Mutating an antibody Fv against the pyocin activator protein PrtN

Target, PrtN from an unclassified Bradyrhizobium (possibly one domain of it): MSNPELPDFLKGKIVCSPEDGMRAINAKRTKFYEILNAGELQSYMDGSRRQIVVASLVDYVRRRLDAGKSKAA

Starting Fv: VH: QVQLVQSGAEVKKPGASVKVSCRASGYSIIKHVTSWVRQAPGQGLEWMGWINALLDDTDYSQKLQGRVTMTTDTSTNTVYMELRTLQSDDTAVYYCARNIKYILISSDSDITMVWGQGTTVTVSS VL: DVVMTQSPLSLPVTLGQPASISCRSSQSLVDSGGYNYLNWFQQGPGQSPRRLIYKASNRDSGVPDRFSGSGSGTDFTLKISRVEAEDVGVYYCMQDLEWPQTFGGGTKVEIK

Structure prediction before any mutation:
């Protein structure tokens, strides 16, 4: 079973902006912040800027794919 | 053999609704974003929106916001697009397409964007 | 929305001769990793669109090597080194960096 891979623009990065996180999982802003505020992603504040832990995006996608297998298979 | 097969042509009166189906085979719709694009006679391609089945999330073009709904049925691996309150300028060929937009690529070396055959919707009084 | 402008709108070409299509975006299509999110599509008469090029210069699987893409930022070009009869159709550029995805107006290639 394959795991999610990072898009090219995130390869080698440890953190990213919320906008890059949205692009990585194809989420619009409202859905992304729903996920973030539910604690599904790791993030922190760097001054006034929020940073998303890239590995947590991968872990989130993996969890969603595992949950979705019984529905799609 | 990745394939998208759409439902047949529809003729509708103004004010009615249409729901076009798009059945995927050779891949799971939960792994890829599905886009809908339409093309009025003699015109270019117009993006309508997309659905992310993994996140249960959608985004629609502002022009169509409020009139369009995209849904999935993962048990039949099918995506639906419903357009309501049809007007004559909604006459077009409607395409679904598997977008290569990123969710999961690692087990799938097929980077080809796949299109359905198109569904002609004609709106006339 | 990102506006995509193609030129020319119509391109009559002699069989075996080169063709060149331009696409310009209203803003840069470069992402944070340096990649250009510009795609080229071909639509033959009565056919669904088919992607030819992604990320400005990469040919999709099964696309002949006479098709090549180039450009960066806001200016992009699709070239056909030697036009063949099956290349007749309308060619569209499309950006997928910003929401919503937007298409150029199309370039009709035909044999003169």
């Amino acid at each position: 079973m394959s795991n999610p891979e990072l898009p090219d623009f995130l390869k080698g990065k440890i953190v990213c902006s919320p906008e890059d996180g949205m692009r990585a999982i194809n989420a619009k802003r409202t859905k992304f912040y729903e996920i973030l505020n539910a604690g599904e992603l790791q993030s922190y504040m760097d001054g006034s800027r929020r940073q998303i832990v890239v590995a947590s995006l991968v872990d989130y996608v993996r969890r969603r794919l595992d949950a979705g297998k019984s529905k799609a298979a | 053999q990745v394939q998208l097969v759409q439902s047949g042509a529809e003729v509708k009166k103004p004010g009615a609704s249409v729901k076009v189906s798009c059945r995927a085979s050779g891949y799971s719709i939960i792994k890829h974003v599905t886009s809908w694009v339409r093309q009025a006679p003699g015109q270019g391609l117009e993006w309508m929106g997309w659905i992310n089945a993994l996140l249960d999330d959608t985004d629609y073009s502002q022009k169509l916001q409020g009139r369009v709904t995209m849904t999935t049925d993962t048990s039949t691996n099918t995506v639906y697009m419903e357009l309501r309150t049809l007007q004559s300028d909604d006459t077009a060929v409607y395409y679904c397409a598997r977008n290569i937009k990123y969710i999961l690529i690692s087990s799938d070396s097929d980077i080809t964007m796949v299109w359905g055959q198109g569904t002609t919707v004609t709106v006339s009084s | 929305d990102v506006v995509m402008t193609q030129s020319p709108l119509s391109l009559p070409v002699t069989l075996g001769q080169p063709a060149s299509i331009s696409c310009r975006s209203s803003q840069s299509l470069v992402d944070s990793g340096g990649y250009n999110y510009l795609n080229w599509f071909q639509q033959g008469p009565g056919q669904s669109p088919r992607r030819l090029i992604y990320k400005a210069s990469n040919r999709d699987s099964g696309v002949p090597d006479r098709f090549s893409g180039s450009g960066s930022g806001t200016d992009f070009t699709l070239k056909i080194s030697r036009v063949e009869a099956e290349d007749v159709g309308v060619y569209y550029c499309m950006q997928d960096l910003e929401w919503p995805q937007t298409f150029g107006g199309g370039t009709k290639v035909e044999i003169k």

The site combined the target's N-terminal region around D8 and F9, a helix and loop spanning D20 to K31, and a helix running through L57 to L65. Binder residues are marked HC (heavy chain) or LC (light chain), and unmarked residues are the target's. Numbering is sequential along each chain, not an antibody scheme. All structures and binding outcomes here were computed, not measured. Each variant was built on, and compared with, the best design so far, called the baseline.

The first variant combined HC L54F, HC T58V and LC Y35L. The leucine in CDR-H2 had rested on R64 and L65, the threonine's backbone had hydrogen-bonded to K28, and the tyrosine had lain against D8. The set was predicted to diminish binding. HC F54 added Y60 and V61, but the K28 bond and the D8 contact disappeared, perhaps outweighing that gain.

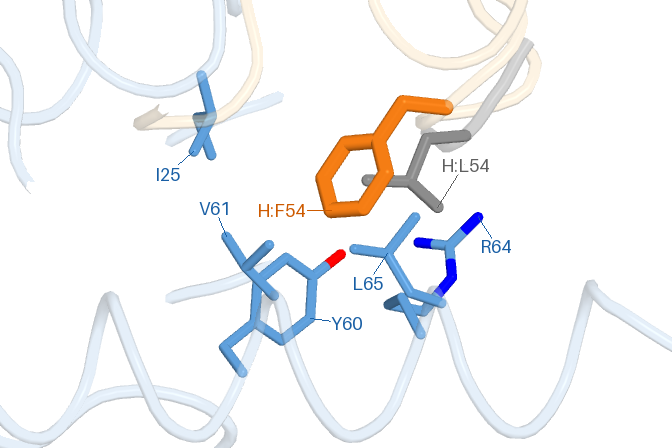
HC L54F near I25, Y60, V61, R64 and L65, with the old side chain gray, the new one orange and target residues blue. Throughout, dashed lines are the polar contacts of just the one model drawn; only those that persist from model to model count as bonds in the text.

HC L54G came next, with LC E98W at a glutamate that only grazed R23. This pair was predicted to diminish binding sharply, and no reliable pose emerged. Glycine removes the side chain that covered R64 and L65, a plausible cause, though the bulky tryptophan may have contributed.

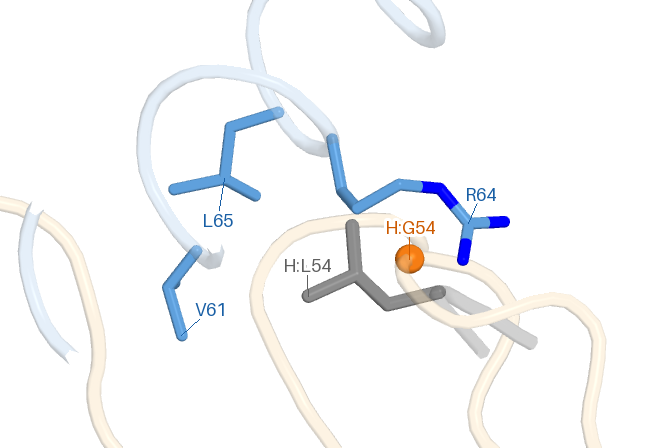
HC L54G beside V61, R64 and L65.

Variant 3 carried HC L55H, HC Y102M and LC S32K. HC L55 had nestled against I25, A27 and Y60, HC Y102 had a backbone hydrogen bond to N26, and LC S32 had brushed F9, K13 and D20. Binding was predicted to diminish. The histidine bonded to the I25 backbone and the lysine paired with D20, but the N26 bond went. A polar ring may suit that greasy patch less well than leucine.

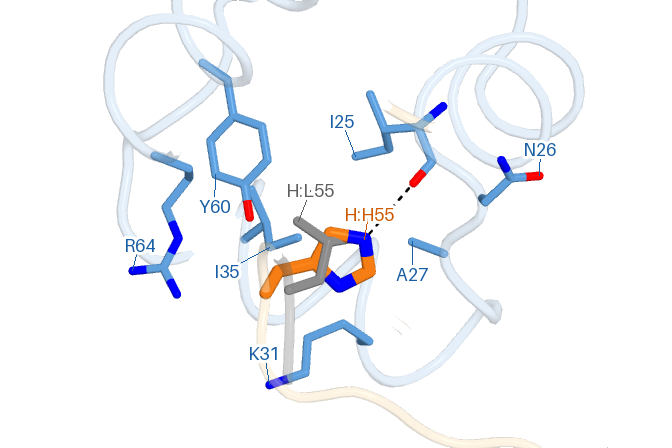
HC L55H among I25, A27, K31, I35 and Y60.

HC D56Y replaced an aspartate that skimmed K31, while LC K55D reversed the charge of a lysine salt-bridged to D8. Together they were predicted to diminish binding. The tyrosine settled against R64, but LC D55 had no stable contact, so the lost charge pair was a likely cost.

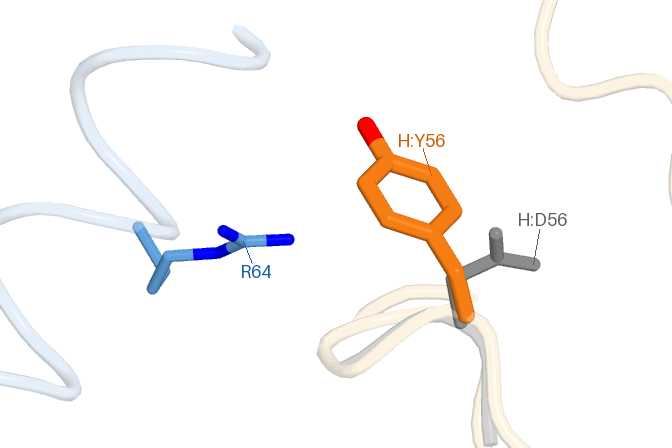
HC D56Y next to R64.

Variant 5 paired HC D57P with HC S106Y. The aspartate had lain against K28 and K31 and formed a salt bridge with K28, while the serine hovered near S2 to E5. The prediction was for greatly diminished binding, with no dependable pose. Proline removes the charge and constrains the backbone, either of which could have upset CDR-H2, although it was not tested alone.

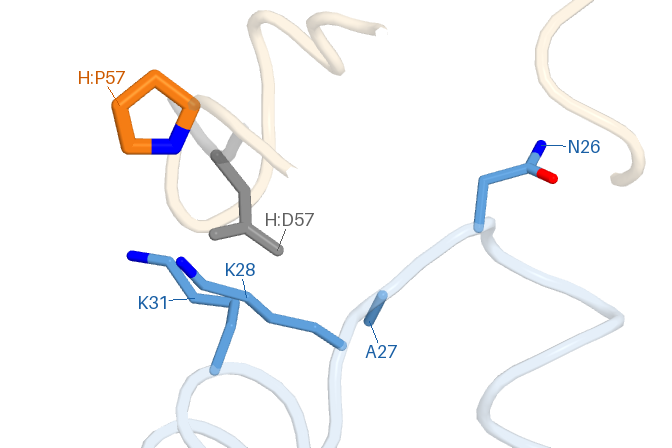
HC D57P near K28 and K31, with the variant laid onto the earlier pose.

HC Y102R and HC S106M revisited the CDR-H3 residues that bonded to N26 and skirted the N-terminus. Predicted binding was essentially unchanged. The arginine kept the N26 bond, which needs only backbone atoms from the binder, and the methionine reached S2 without evident benefit.

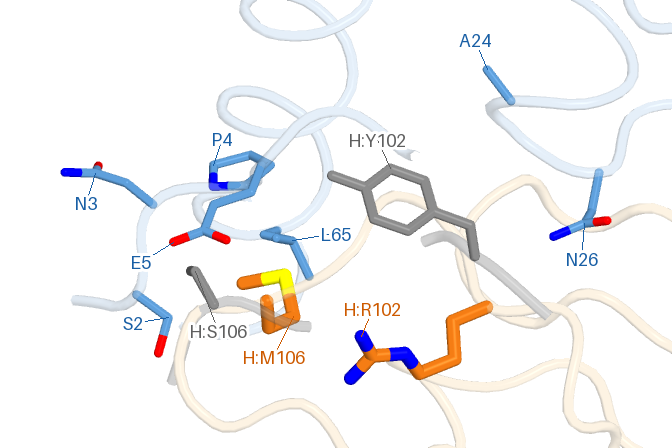
HC Y102R and HC S106M with S2 to E5, A24 and N26.

HC Y102R was then combined with LC Y37F, at a tyrosine in light contact with F9. Again predicted binding held about level. The pose shifted and LC Y35 left D8, while HC K31 met L65 and HC I103 met I25, apparently an even trade.

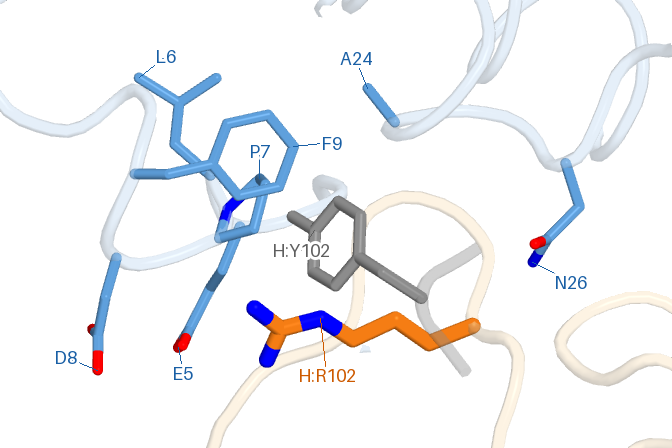
HC Y102R with E5 to F9, A24 and N26.

Variant 8 brought HC I30A, HC K31R and HC S107D. The isoleucine had touched G68, the lysine had just reached L65, and the serine had no regular partner. These were predicted to leave binding much as it was. The arginine leaned on L65 and the alanine left G68. The aspartate paired with K11 but sat near D8, so attraction and repulsion may have cancelled.

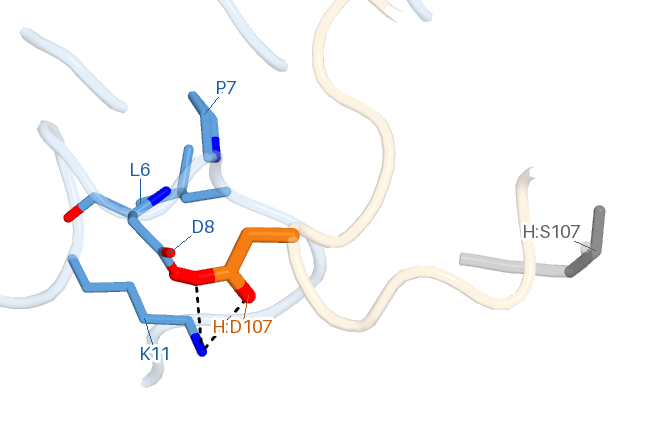
HC S107D near D8 and K11, with the old binder laid onto the new pose.

HC L55Y and HC Y102F altered the leucine against I25, A27 and Y60 and the tyrosine bonded to N26. They were predicted to diminish binding severely, leaving no trustworthy pose. Since HC position 102 had tolerated arginine, crowding by the new tyrosine seemed the likelier cause.

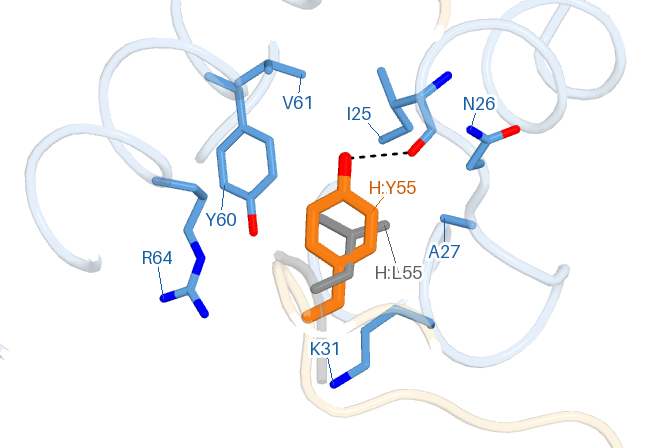
HC L55Y among I25, A27, K31 and Y60.

LC W99Y changed a CDR-L3 tryptophan at the fringe of N26. It was predicted to boost binding and became the baseline. The tyrosine also only grazed N26 in this model, so the contacts did not explain the gain, though a smaller ring with a hydroxyl could suit a polar neighbor.

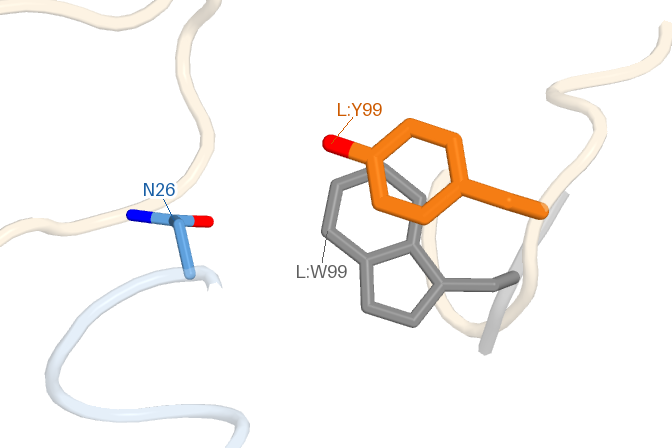
LC W99Y beside N26.

Variant 11 tried HC L54Y and HC D56V. The leucine now lay across V61, R64 and L65, and the aspartate was loosely near K31 and R64. The pair was predicted to diminish binding. The tyrosine hydrogen-bonded to N26 and the I25 backbone, but HC L104 lost a backbone bond with A24. Extra bulk, or removing an acid from basic surroundings, may have been responsible.

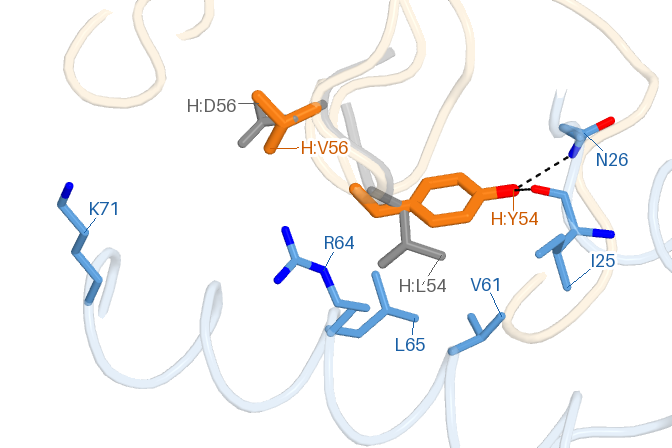
HC L54Y and HC D56V with I25, N26, V61, R64 and L65.

HC T58D, HC I103L and LC Y37D followed. The threonine had its backbone bond to K28, the isoleucine rested on N26, and the tyrosine brushed F9 and R23. The trio was predicted to boost binding, and all were carried forward. HC D58 kept the backbone bond and added a salt bridge to K28, while LC D37 and the existing LC D31 paired with R23. HC L103 lay against L6, P7, V58 and V61, although HC L104 lost some contacts. Matching charges and nonpolar packing probably helped, but no mutation could be credited alone.

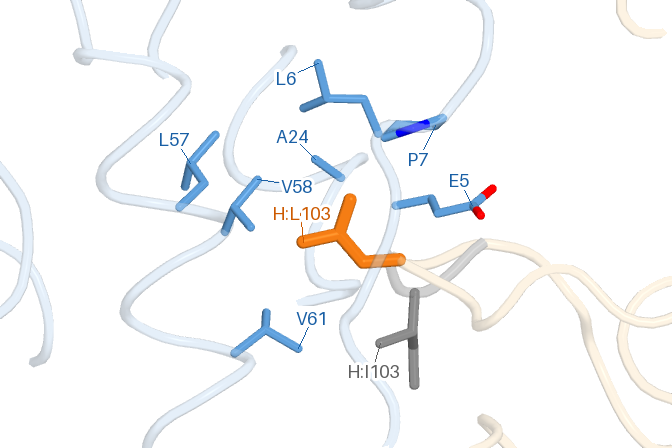
HC I103L among L6, P7, V58 and V61.

Variant 13 replaced tyrosines through HC Y102L and LC Y35F. The former by now only skimmed R23 to N26, and the latter lay on D8 and F9. Binding was predicted to get a boost, making this the new baseline. HC L102 remained peripheral and LC F35 stayed on D8, while HC I30 gained L65 and HC L104 gained V61 and R62. The benefit may have come indirectly, from better seating on that helix.

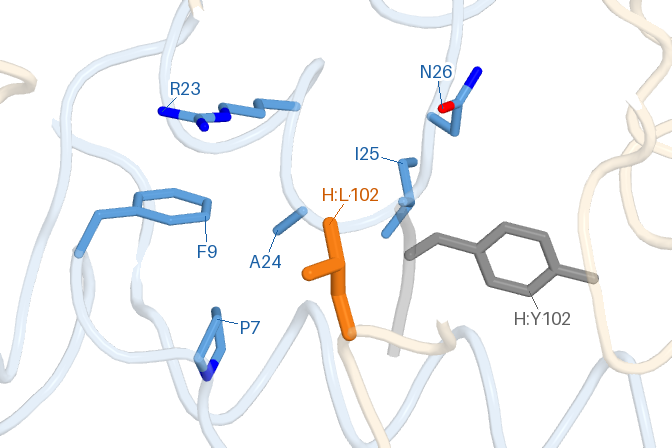
HC Y102L near P7, R23, A24 and N26.

HC K31R, at a lysine marginally touching L65, was paired with LC D37Q, at the aspartate bridged to R23. This was predicted to diminish binding. The arginine added nothing visible, and the glutamine touched R23 without a salt bridge, suggesting that the negative charge mattered.

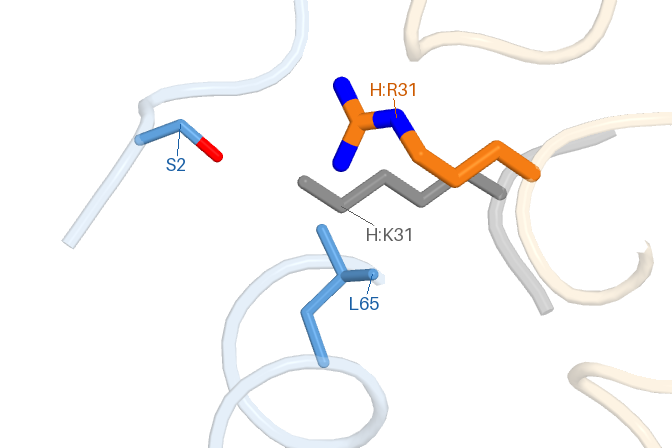
HC K31R with S2 and L65.

HC S106T and LC Q101L changed residues with no lasting target contact. They made little difference to predicted binding, and the baseline stayed. The threonine formed a backbone bond with E5 and the leucine stayed clear, while nearby CDR-H3 contacts were reshuffled.

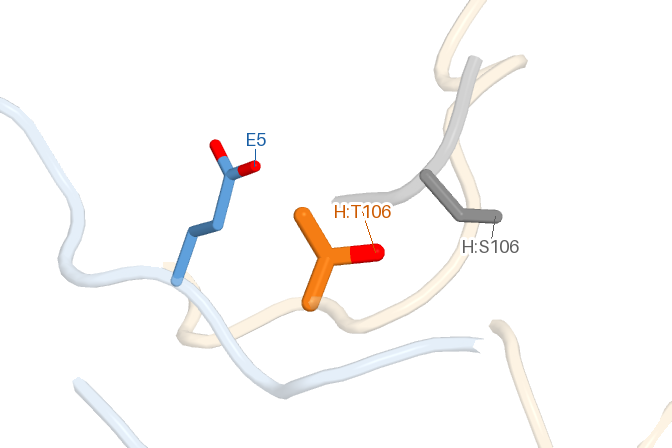
HC S106T beside E5, with the old binder laid onto the new pose.

Variant 16 combined HC N52V and HC L55Q. The asparagine had hydrogen-bonded to the backbone of I25 and N26, and the leucine had sat among I25, A27, I35 and Y60. Predicted binding was drastically diminished, and no pose was convincing. Valine cannot make those side-chain bonds and glutamine is polar for that patch, so either could have been the cause.

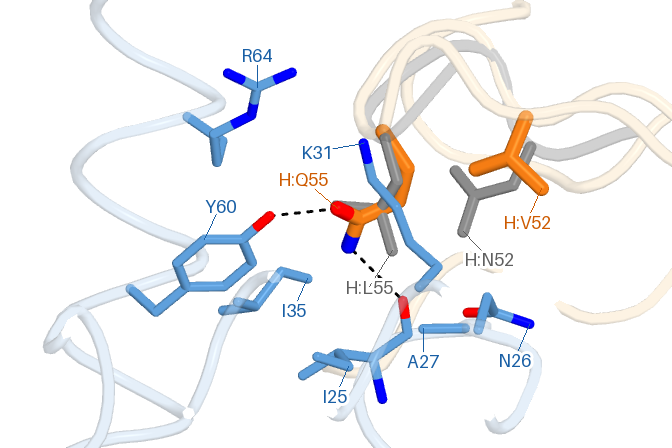
HC L55Q and HC N52V with I25, N26, A27, I35 and Y60.

HC L54W, on its own, enlarged the leucine lying on V61, R64 and L65. It was predicted to diminish binding. The tryptophan kept those contacts and reached I25, but HC I30 left L65 and HC L103 left L57, as if the big ring had displaced its neighbors.

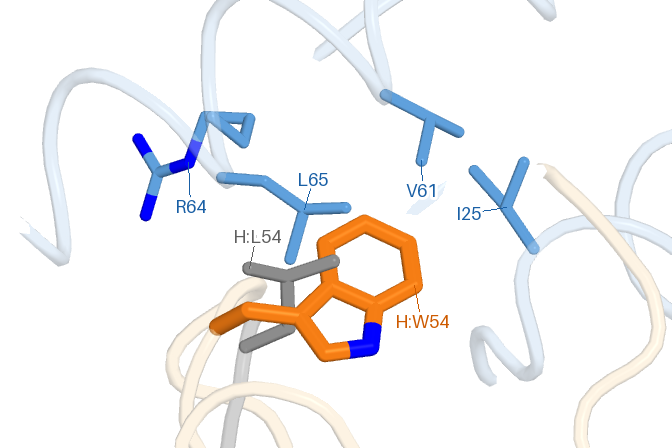
HC L54W against I25, V61, R64 and L65.

HC D59Y swapped an aspartate resting against K28. This single mutation was predicted to diminish binding. The tyrosine touched K28 too, so the contacts did not settle why, but less negative charge near the lysine was a reasonable guess.

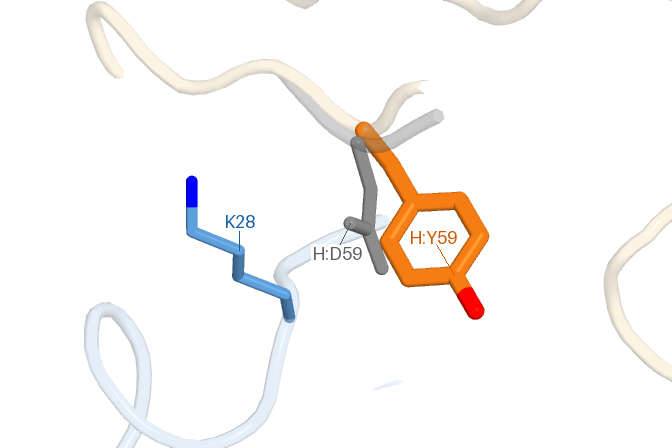
HC D59Y beside K28.

The best design overall was variant 13, carrying HC T58D, HC Y102L, HC I103L, LC Y35F, LC Y37D and LC W99Y. It was predicted to bind far better than the start, with a confidently modelled interface.

Final Fv: VH: QVQLVQSGAEVKKPGASVKVSCRASGYSIIKHVTSWVRQAPGQGLEWMGWINALLDDDDYSQKLQGRVTMTTDTSTNTVYMELRTLQSDDTAVYYCARNIKLLLISSDSDITMVWGQGTTVTVSS VL: DVVMTQSPLSLPVTLGQPASISCRSSQSLVDSGGFNDLNWFQQGPGQSPRRLIYKASNRDSGVPDRFSGSGSGTDFTLKISRVEAEDVGVYYCMQDLEYPQTFGGGTKVEIK

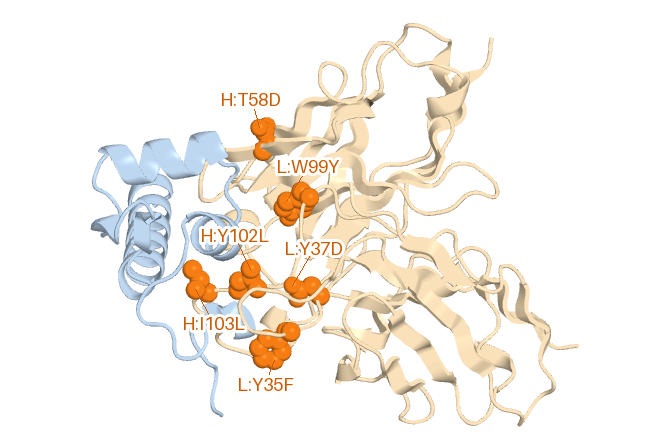
The final complex, with the target pale blue, the binder pale orange and side chains that differ from the start as orange spheres.

The predictions favored acids facing this target's basic residues: HC D57, HC D58 and HC D59 around K28, HC D56 at R64, and LC D31 and LC D37 at R23. They favored leucine-sized side chains on its nonpolar surfaces, with HC L55 against I25, A27, I35 and Y60, and HC L54, HC L103 and HC L104 around V61. Hydrogen bonds in the final model came from HC N52 to the I25 and N26 backbone, LC Y99 to N26, and LC S32 to K13 and D20. D8 was met by the ring of LC F35 and appeared to disfavor an acid at LC position 55.

The changes to avoid, by these predictions, were aromatics or glycine at HC position 54, polar or bulky residues at HC position 55, and loss of HC N52 or the acids near K28 and R23. Only HC L54W, HC D59Y and LC W99Y were tested singly, so the other preferences remained inferences from combinations.